User: The target is a nucleotidyltransferase from Cyanophyceae.

Target sequence: MIIKDELRVDATLRNLQIIGEAVKQIPREMRNKYPRVEWLEIAGLRDILVHAYFSLENEIIWDIIQTKIIPLKSEVEIIINQEFE

Starting binder: RRLSRIRALFESGELSPEEIAALVKSDPENRSFVYLLMIYYAADVFSPEAFHDEEAAREADRIARLVFSLYAVFVPPEDSKEFAEDIREYRRRQ

Co-folded model of the target and the binder:
Amino acid sequence: MIIKDELRVDATLRNLQIIGEAVKQIPREMRNKYPRVEWLEIAGLRDILVHAYFSLENEIIWDIIQTKIIPLKSEVEIIINQEFE
Amino acid sequence: RRLSRIRALFESGELSPEEIAALVKSDPENRSFVYLLMIYYAADVFSPEAFHDEEAAREADRIARLVFSLYAVFVPPEDSKEFAEDIREYRRRQ
């Protein structure tokens, strides 16, 4: 679904770029407090996904979404609730 | 209460970069909070609800577009020295 539509693929890459860049802005102190988040690996995802996109490796893109991005959303919600609520 | 205001602006869709920047200037914690919200809502496009529910997909897409408009305002041109050091160390261990 997401990978089959050229427009959806572009939106996917854009959102992953935003995620990767925003992760780089989180202070080390906070990153160390929440080690379940793979901060440094997520920051590098945009480069991996650009390569997978040009190689038409949709299975890799889907796997990254399922194993990295969806858990990231859940962990970030926990951080927001614990640190800012 | 200050953080509740920032969250409300994100969720309402009435994002003003100037207004959010003003709230962030007073406290470094506000900046981290905004980045965490950007991560959360940018990731929300990939949620199972957005995959199966057209209304949820439209809402996630609306919020993602607002997050993208904030990205141009809040993403600095360079990584922090702290992060750059950490990524070099991580790569060396791999």

Every structure and binding outcome here is predicted, not measured. What does F46→W/P76→H do to the binder?

Reply: It is predicted to be neutral. F46 nestles among the target's T12, N15, L16, I65 and I69, whereas tryptophan keeps only T12, and H76 gives up proline's contact with target Q25. A new hydrogen bond from the binder's A42 backbone to target N15 may compensate. The starting design remains the incumbent.

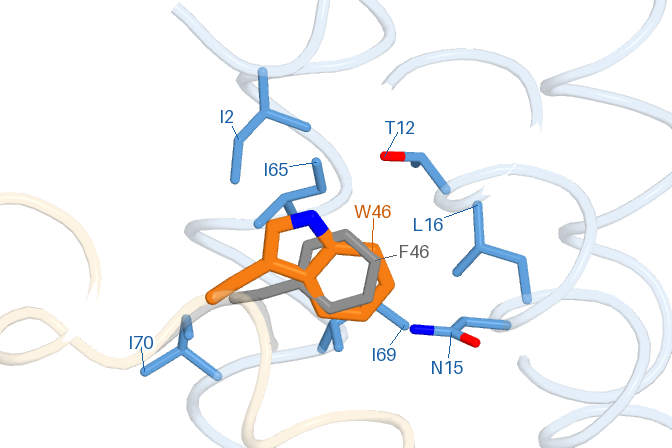
F46→W near target T12, N15, L16, I65 and I69, with the old side chain gray, the new one orange and target residues blue. The close-ups each come from a single predicted structure, whose polar contacts are dashed; some don't hold up in repeat predictions, and the text doesn't count them.

User: And A42→G/F68→Y?

Reply: Predicted affinity holds steady. Glycine lacks the methyl group that rests on target I19 and only grazes the surface, while tyrosine lies against target R14 and I18 just as phenylalanine does. Neither change is kept.

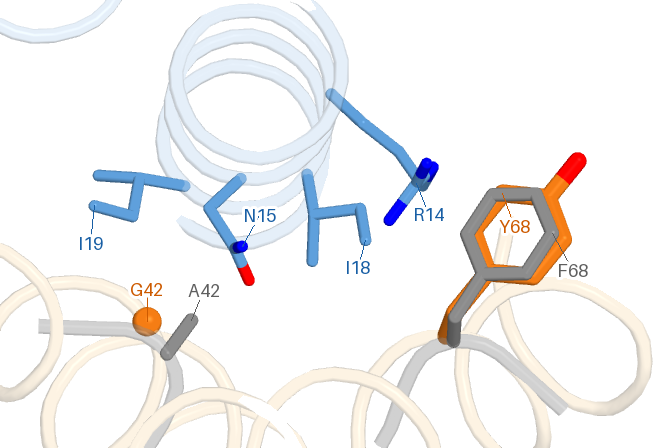
A42→G and F68→Y beside target R14, N15, I18 and I19.

User: What about M38→K/A43→F?

Reply: This mutant is predicted to bind far more weakly and is dropped. In the incumbent, M38 brushes target I18 and A43 sits against target K73. The mutant has no reliable placement, so its contacts are unknown. A charge near hydrophobic surface or a ring in an alanine-sized space could each be responsible.

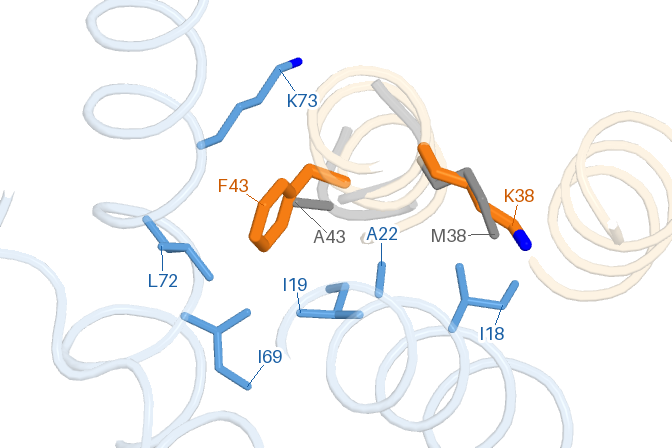
M38→K and A43→F with target I18, A22, L72 and K73.

User: How does S32→V/I39→Y fare?

Reply: Predicted affinity falls, so the incumbent stays. I39 fits against the target's A22, V23 and L72. Tyrosine reaches instead to I19, L72 and V76 and hydrogen-bonds to the I69 backbone. V32 presses on target P27, M30 and F84, where serine makes only glancing contact. The added bulk may fit poorly, though the contacts don't show which change is costly.

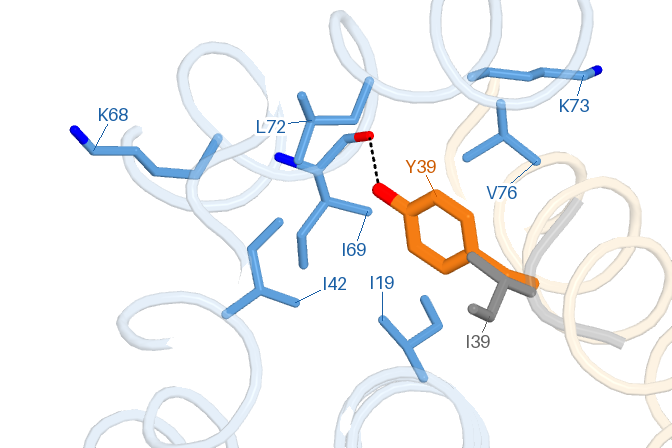
I39→Y among target I19, I69, L72 and V76.

User: What happens with R7→K/V67→I?

Reply: It is expected to make little difference. Both changes preserve the chemistry: position 7 stays positive and only skims target N81, and isoleucine covers target I18 as valine does. The incumbent stands.

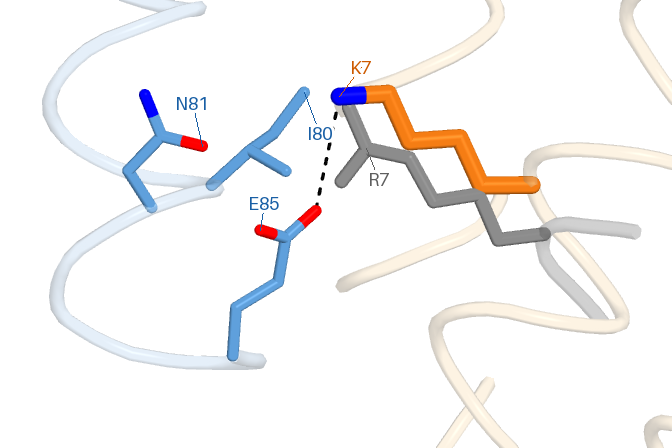
R7→K near target I80, N81 and E85.

User: And S32→A/Y71→L?

Reply: The pair is predicted to be neutral and is not kept. Alanine, like serine, scarcely meets the target. Leucine loses Y71's hydrogen bond to target Q17 and its contact with I18, but lies against Q17 and E21. A new salt bridge from binder D61 to target R14 may offset the loss.

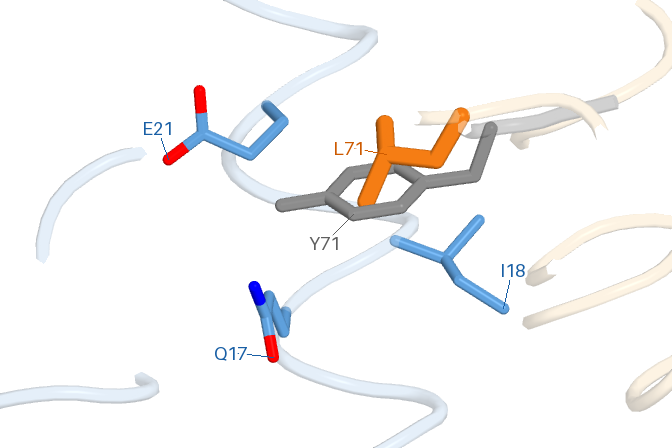
Y71→L beside target Q17, I18 and E21.

User: What does K25→E/F33→L do?

Reply: Predicted binding is about the same, leaving the incumbent in place. Position 25 has no lasting target contact with either charge. L33 covers the target's I80 and F84 as phenylalanine does, suggesting that this patch needs a hydrophobic partner but not necessarily a ring.

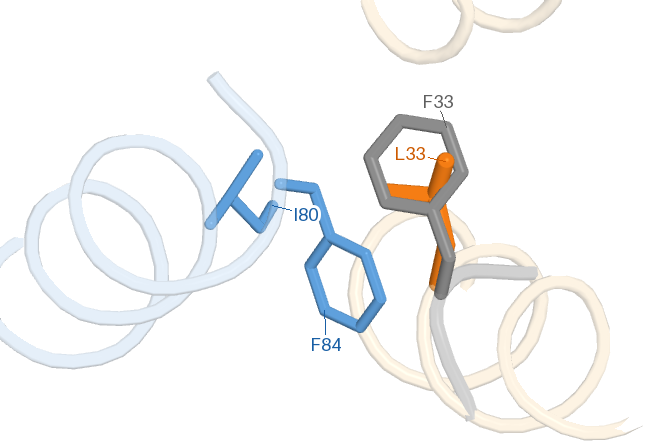
F33→L against target I80 and F84.

User: How about F51→M/Y71→V?

Reply: Predicted affinity hardly moves, and neither change is adopted. Methionine reaches target W62, where F51 has no steady partner. Valine is too short to replace Y71's contacts and just brushes target I18. The bridge from binder D61 to target R14 appears again, and the tyrosine seems dispensable in this setting.

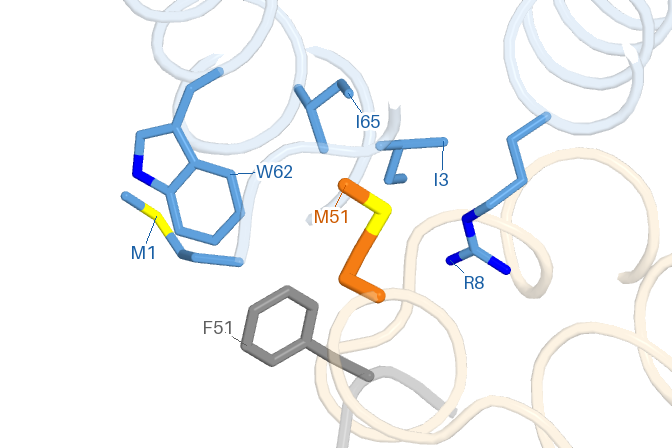
F51→M near target R8, W62 and I65.

User: And F33→L/F68→Y together?

Reply: This mutant is predicted to be neutral too, so the incumbent holds. L33 retains target I80 and F84, and Y68 retains target R14 and I18. Both sites appear to tolerate a similar side chain.

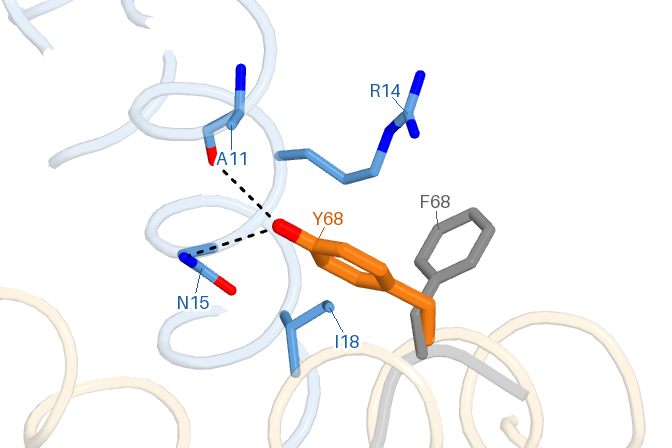
F68→Y alongside target R14, N15 and I18.

User: What about A42→V/F51→Q?

Reply: It is predicted to bind more tightly and becomes the incumbent. Alanine rests only on target I19, while valine spans N15, I18 and I19, plausibly filling spare room with hydrophobic surface. Q51 gains target W62, and binder E82 adds a salt bridge to target R28. Methionine at 51 also reaches W62 in a neutral mutant, which hints that valine matters more, but neither change is tested alone.

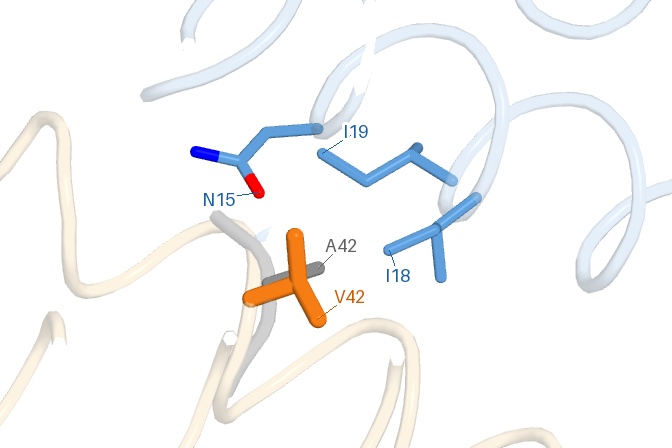
A42→V against target N15, I18 and I19.

User: How does S32→T/E82→R compare?

Reply: It is expected to hurt and is set aside. E82 forms salt bridges with the target's R28 and R31 and hydrogen bonds with R28. Arginine loses these and lands near the like-charged target R46, while binder D79 loses its bridge to target K24. The charge reversal is a likely cause, although T32, like valine there, also presses on target P27, M30 and F84.

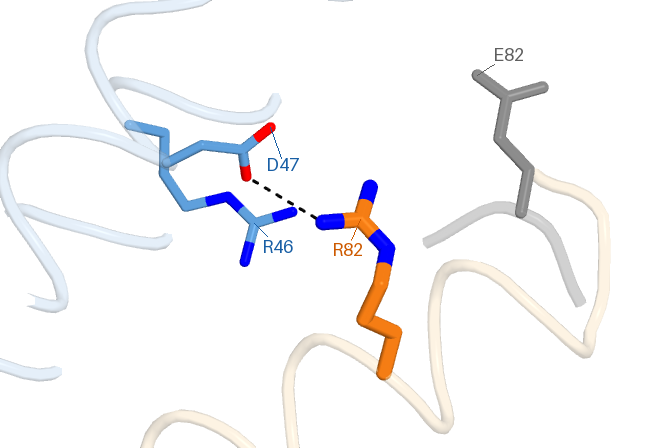
E82→R near target R46 and D47, with the old binder overlaid on the new pose.

User: And Y40→K/E82→R?

Reply: Predicted affinity falls sharply, so the incumbent remains. Y40 lies across the target's K73 and E77, but lysine keeps only E77. R82 finds no stable partner in place of target R28 and R31. Weakening two separate parts of the interface at once may explain the size of the drop.

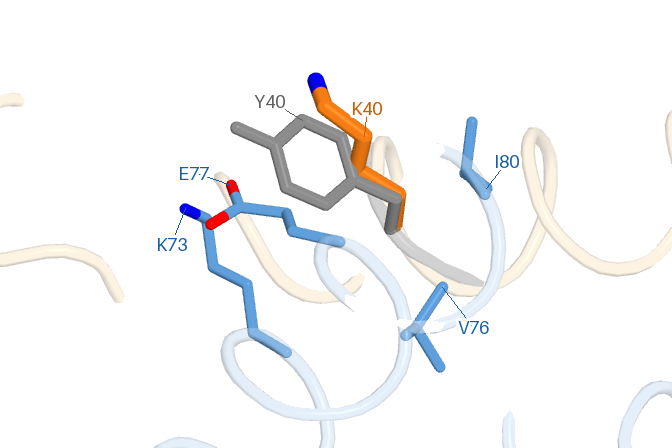
Y40→K beside target K73, V76, E77 and I80.

User: What does R7→K/D44→E do?

Reply: It is predicted to be neutral and is not carried forward. K7 keeps the incumbent's salt bridge to target E85, and E44 keeps the one to target K73. Charge seems to matter more than length at these positions.

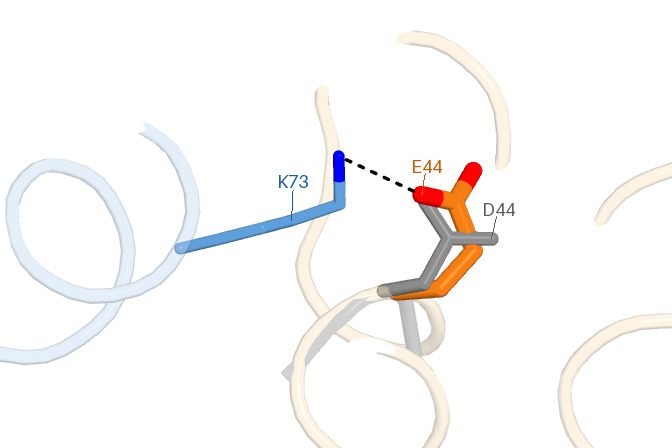
D44→E next to target K73.

User: What about R31→Q/D79→L?

Reply: This mutant is predicted to bind more weakly and is dropped. Binder position 31 has no steady contact before or after. Leucine still touches target K24 and removes a like charge near target E21, but it cannot form aspartate's salt bridge to K24. That loss, along with binder Y71's hydrogen bond to target Q17, may outweigh the relief.

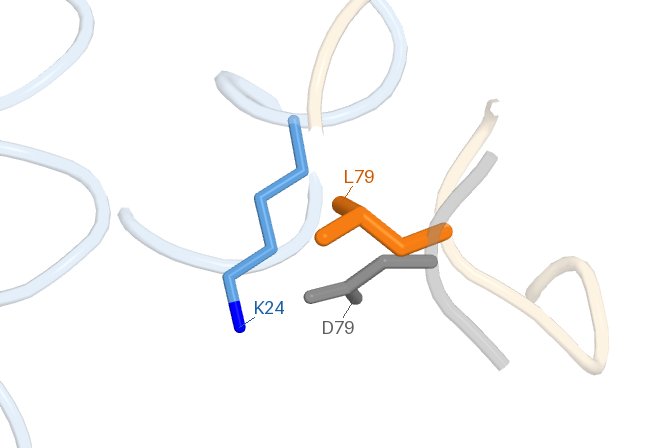
D79→L next to target K24.

User: How does S47→T/F83→I fare?

Reply: Predicted affinity rises, making this the new incumbent. S47 only grazes target I70, whereas threonine settles against target K73. I83 keeps target K24 but gives up phenylalanine's contacts with target L40 and A43. Binder R91 gains a salt bridge to target D47, while binder E82 loses its bridge to R28. The smaller residue may let its helix seat differently, but the credit belongs to the pair.

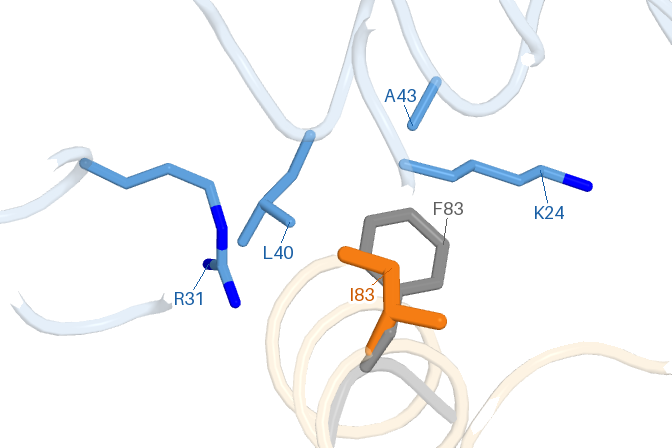
F83→I among target K24, R31, L40 and A43.

User: And H52→T/D86→L?

Reply: It is predicted to be strongly deleterious and is not kept. Position 52 has no lasting contact either way. D86 pairs with the target's R28 and R31 and touches L40, while leucine meets only target V50. The binder shifts, and its D79 loses target K24. Removing the acid from this basic patch is the likeliest cause.

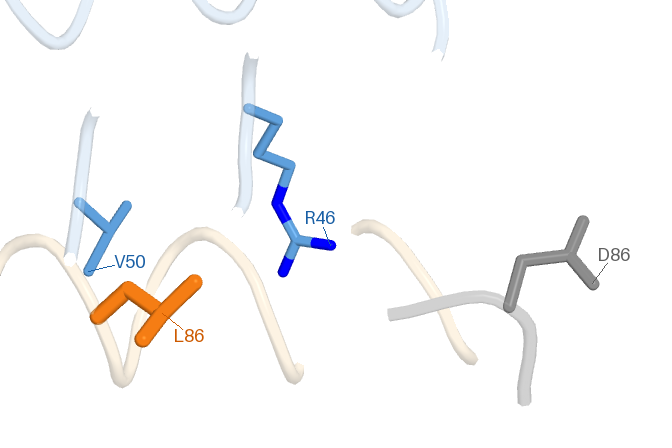
D86→L near target R46 and V50, with the old binder overlaid on the new pose.

User: What happens with L37→Q/Y40→Q?

Reply: Predicted affinity falls, and the incumbent stays. Q37 brings a polar group against target I80, which leucine only brushes. Q40 touches target V76 and E77 but, like lysine there, loses K73. Binder R7 also loses its bridge to target E85. The tyrosine ring probably covers this surface better, though either change could contribute.

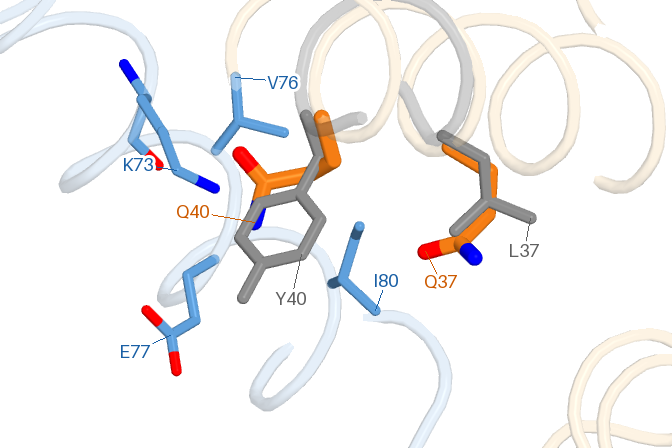
L37→Q and Y40→Q beside target K73, V76, E77 and I80.

User: Which design is best overall, and what does this target want from a binder?

Reply: The best carries A42→V/S47→T/F51→Q/F83→I. It is predicted to bind far more tightly than the start, with a confidently modelled interface.

Final binder: RRLSRIRALFESGELSPEEIAALVKSDPENRSFVYLLMIYYVADVFTPEAQHDEEAAREADRIARLVFSLYAVFVPPEDSKEIAEDIREYRRRQ

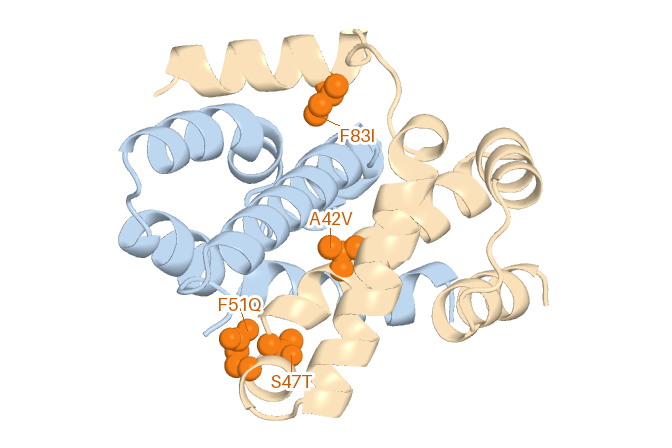
The final complex, with the target pale blue, the binder pale orange and side chains that differ from the start as orange spheres.

The predictions favor a hydrophobic helix face at the core. The binder's L36 and I39 cover target A22, V23, I26, L72, V76 and I80, its F46 sits among T12, L16 and I65, and its Y40 lies across K73 and E77. They also favor modest branched side chains: valine at 42 against target N15 and I19, paired with Q51, and threonine at 47 against target K73, paired with I83.

Around that core, they favor acids facing the target's basic residues: D79 at K24, E82 and D86 at R28 and R31, and either acid at 44 beside K73. Positions 7, 33, 67 and 68 accept similar side chains, and 71 accepts smaller ones.

Judging from paired changes, the things to avoid are removing or reversing the acids at 79, 82 and 86, replacing Y40 with a flexible polar residue, branching at 32, large rings at 39 or 43, and a charge at 38.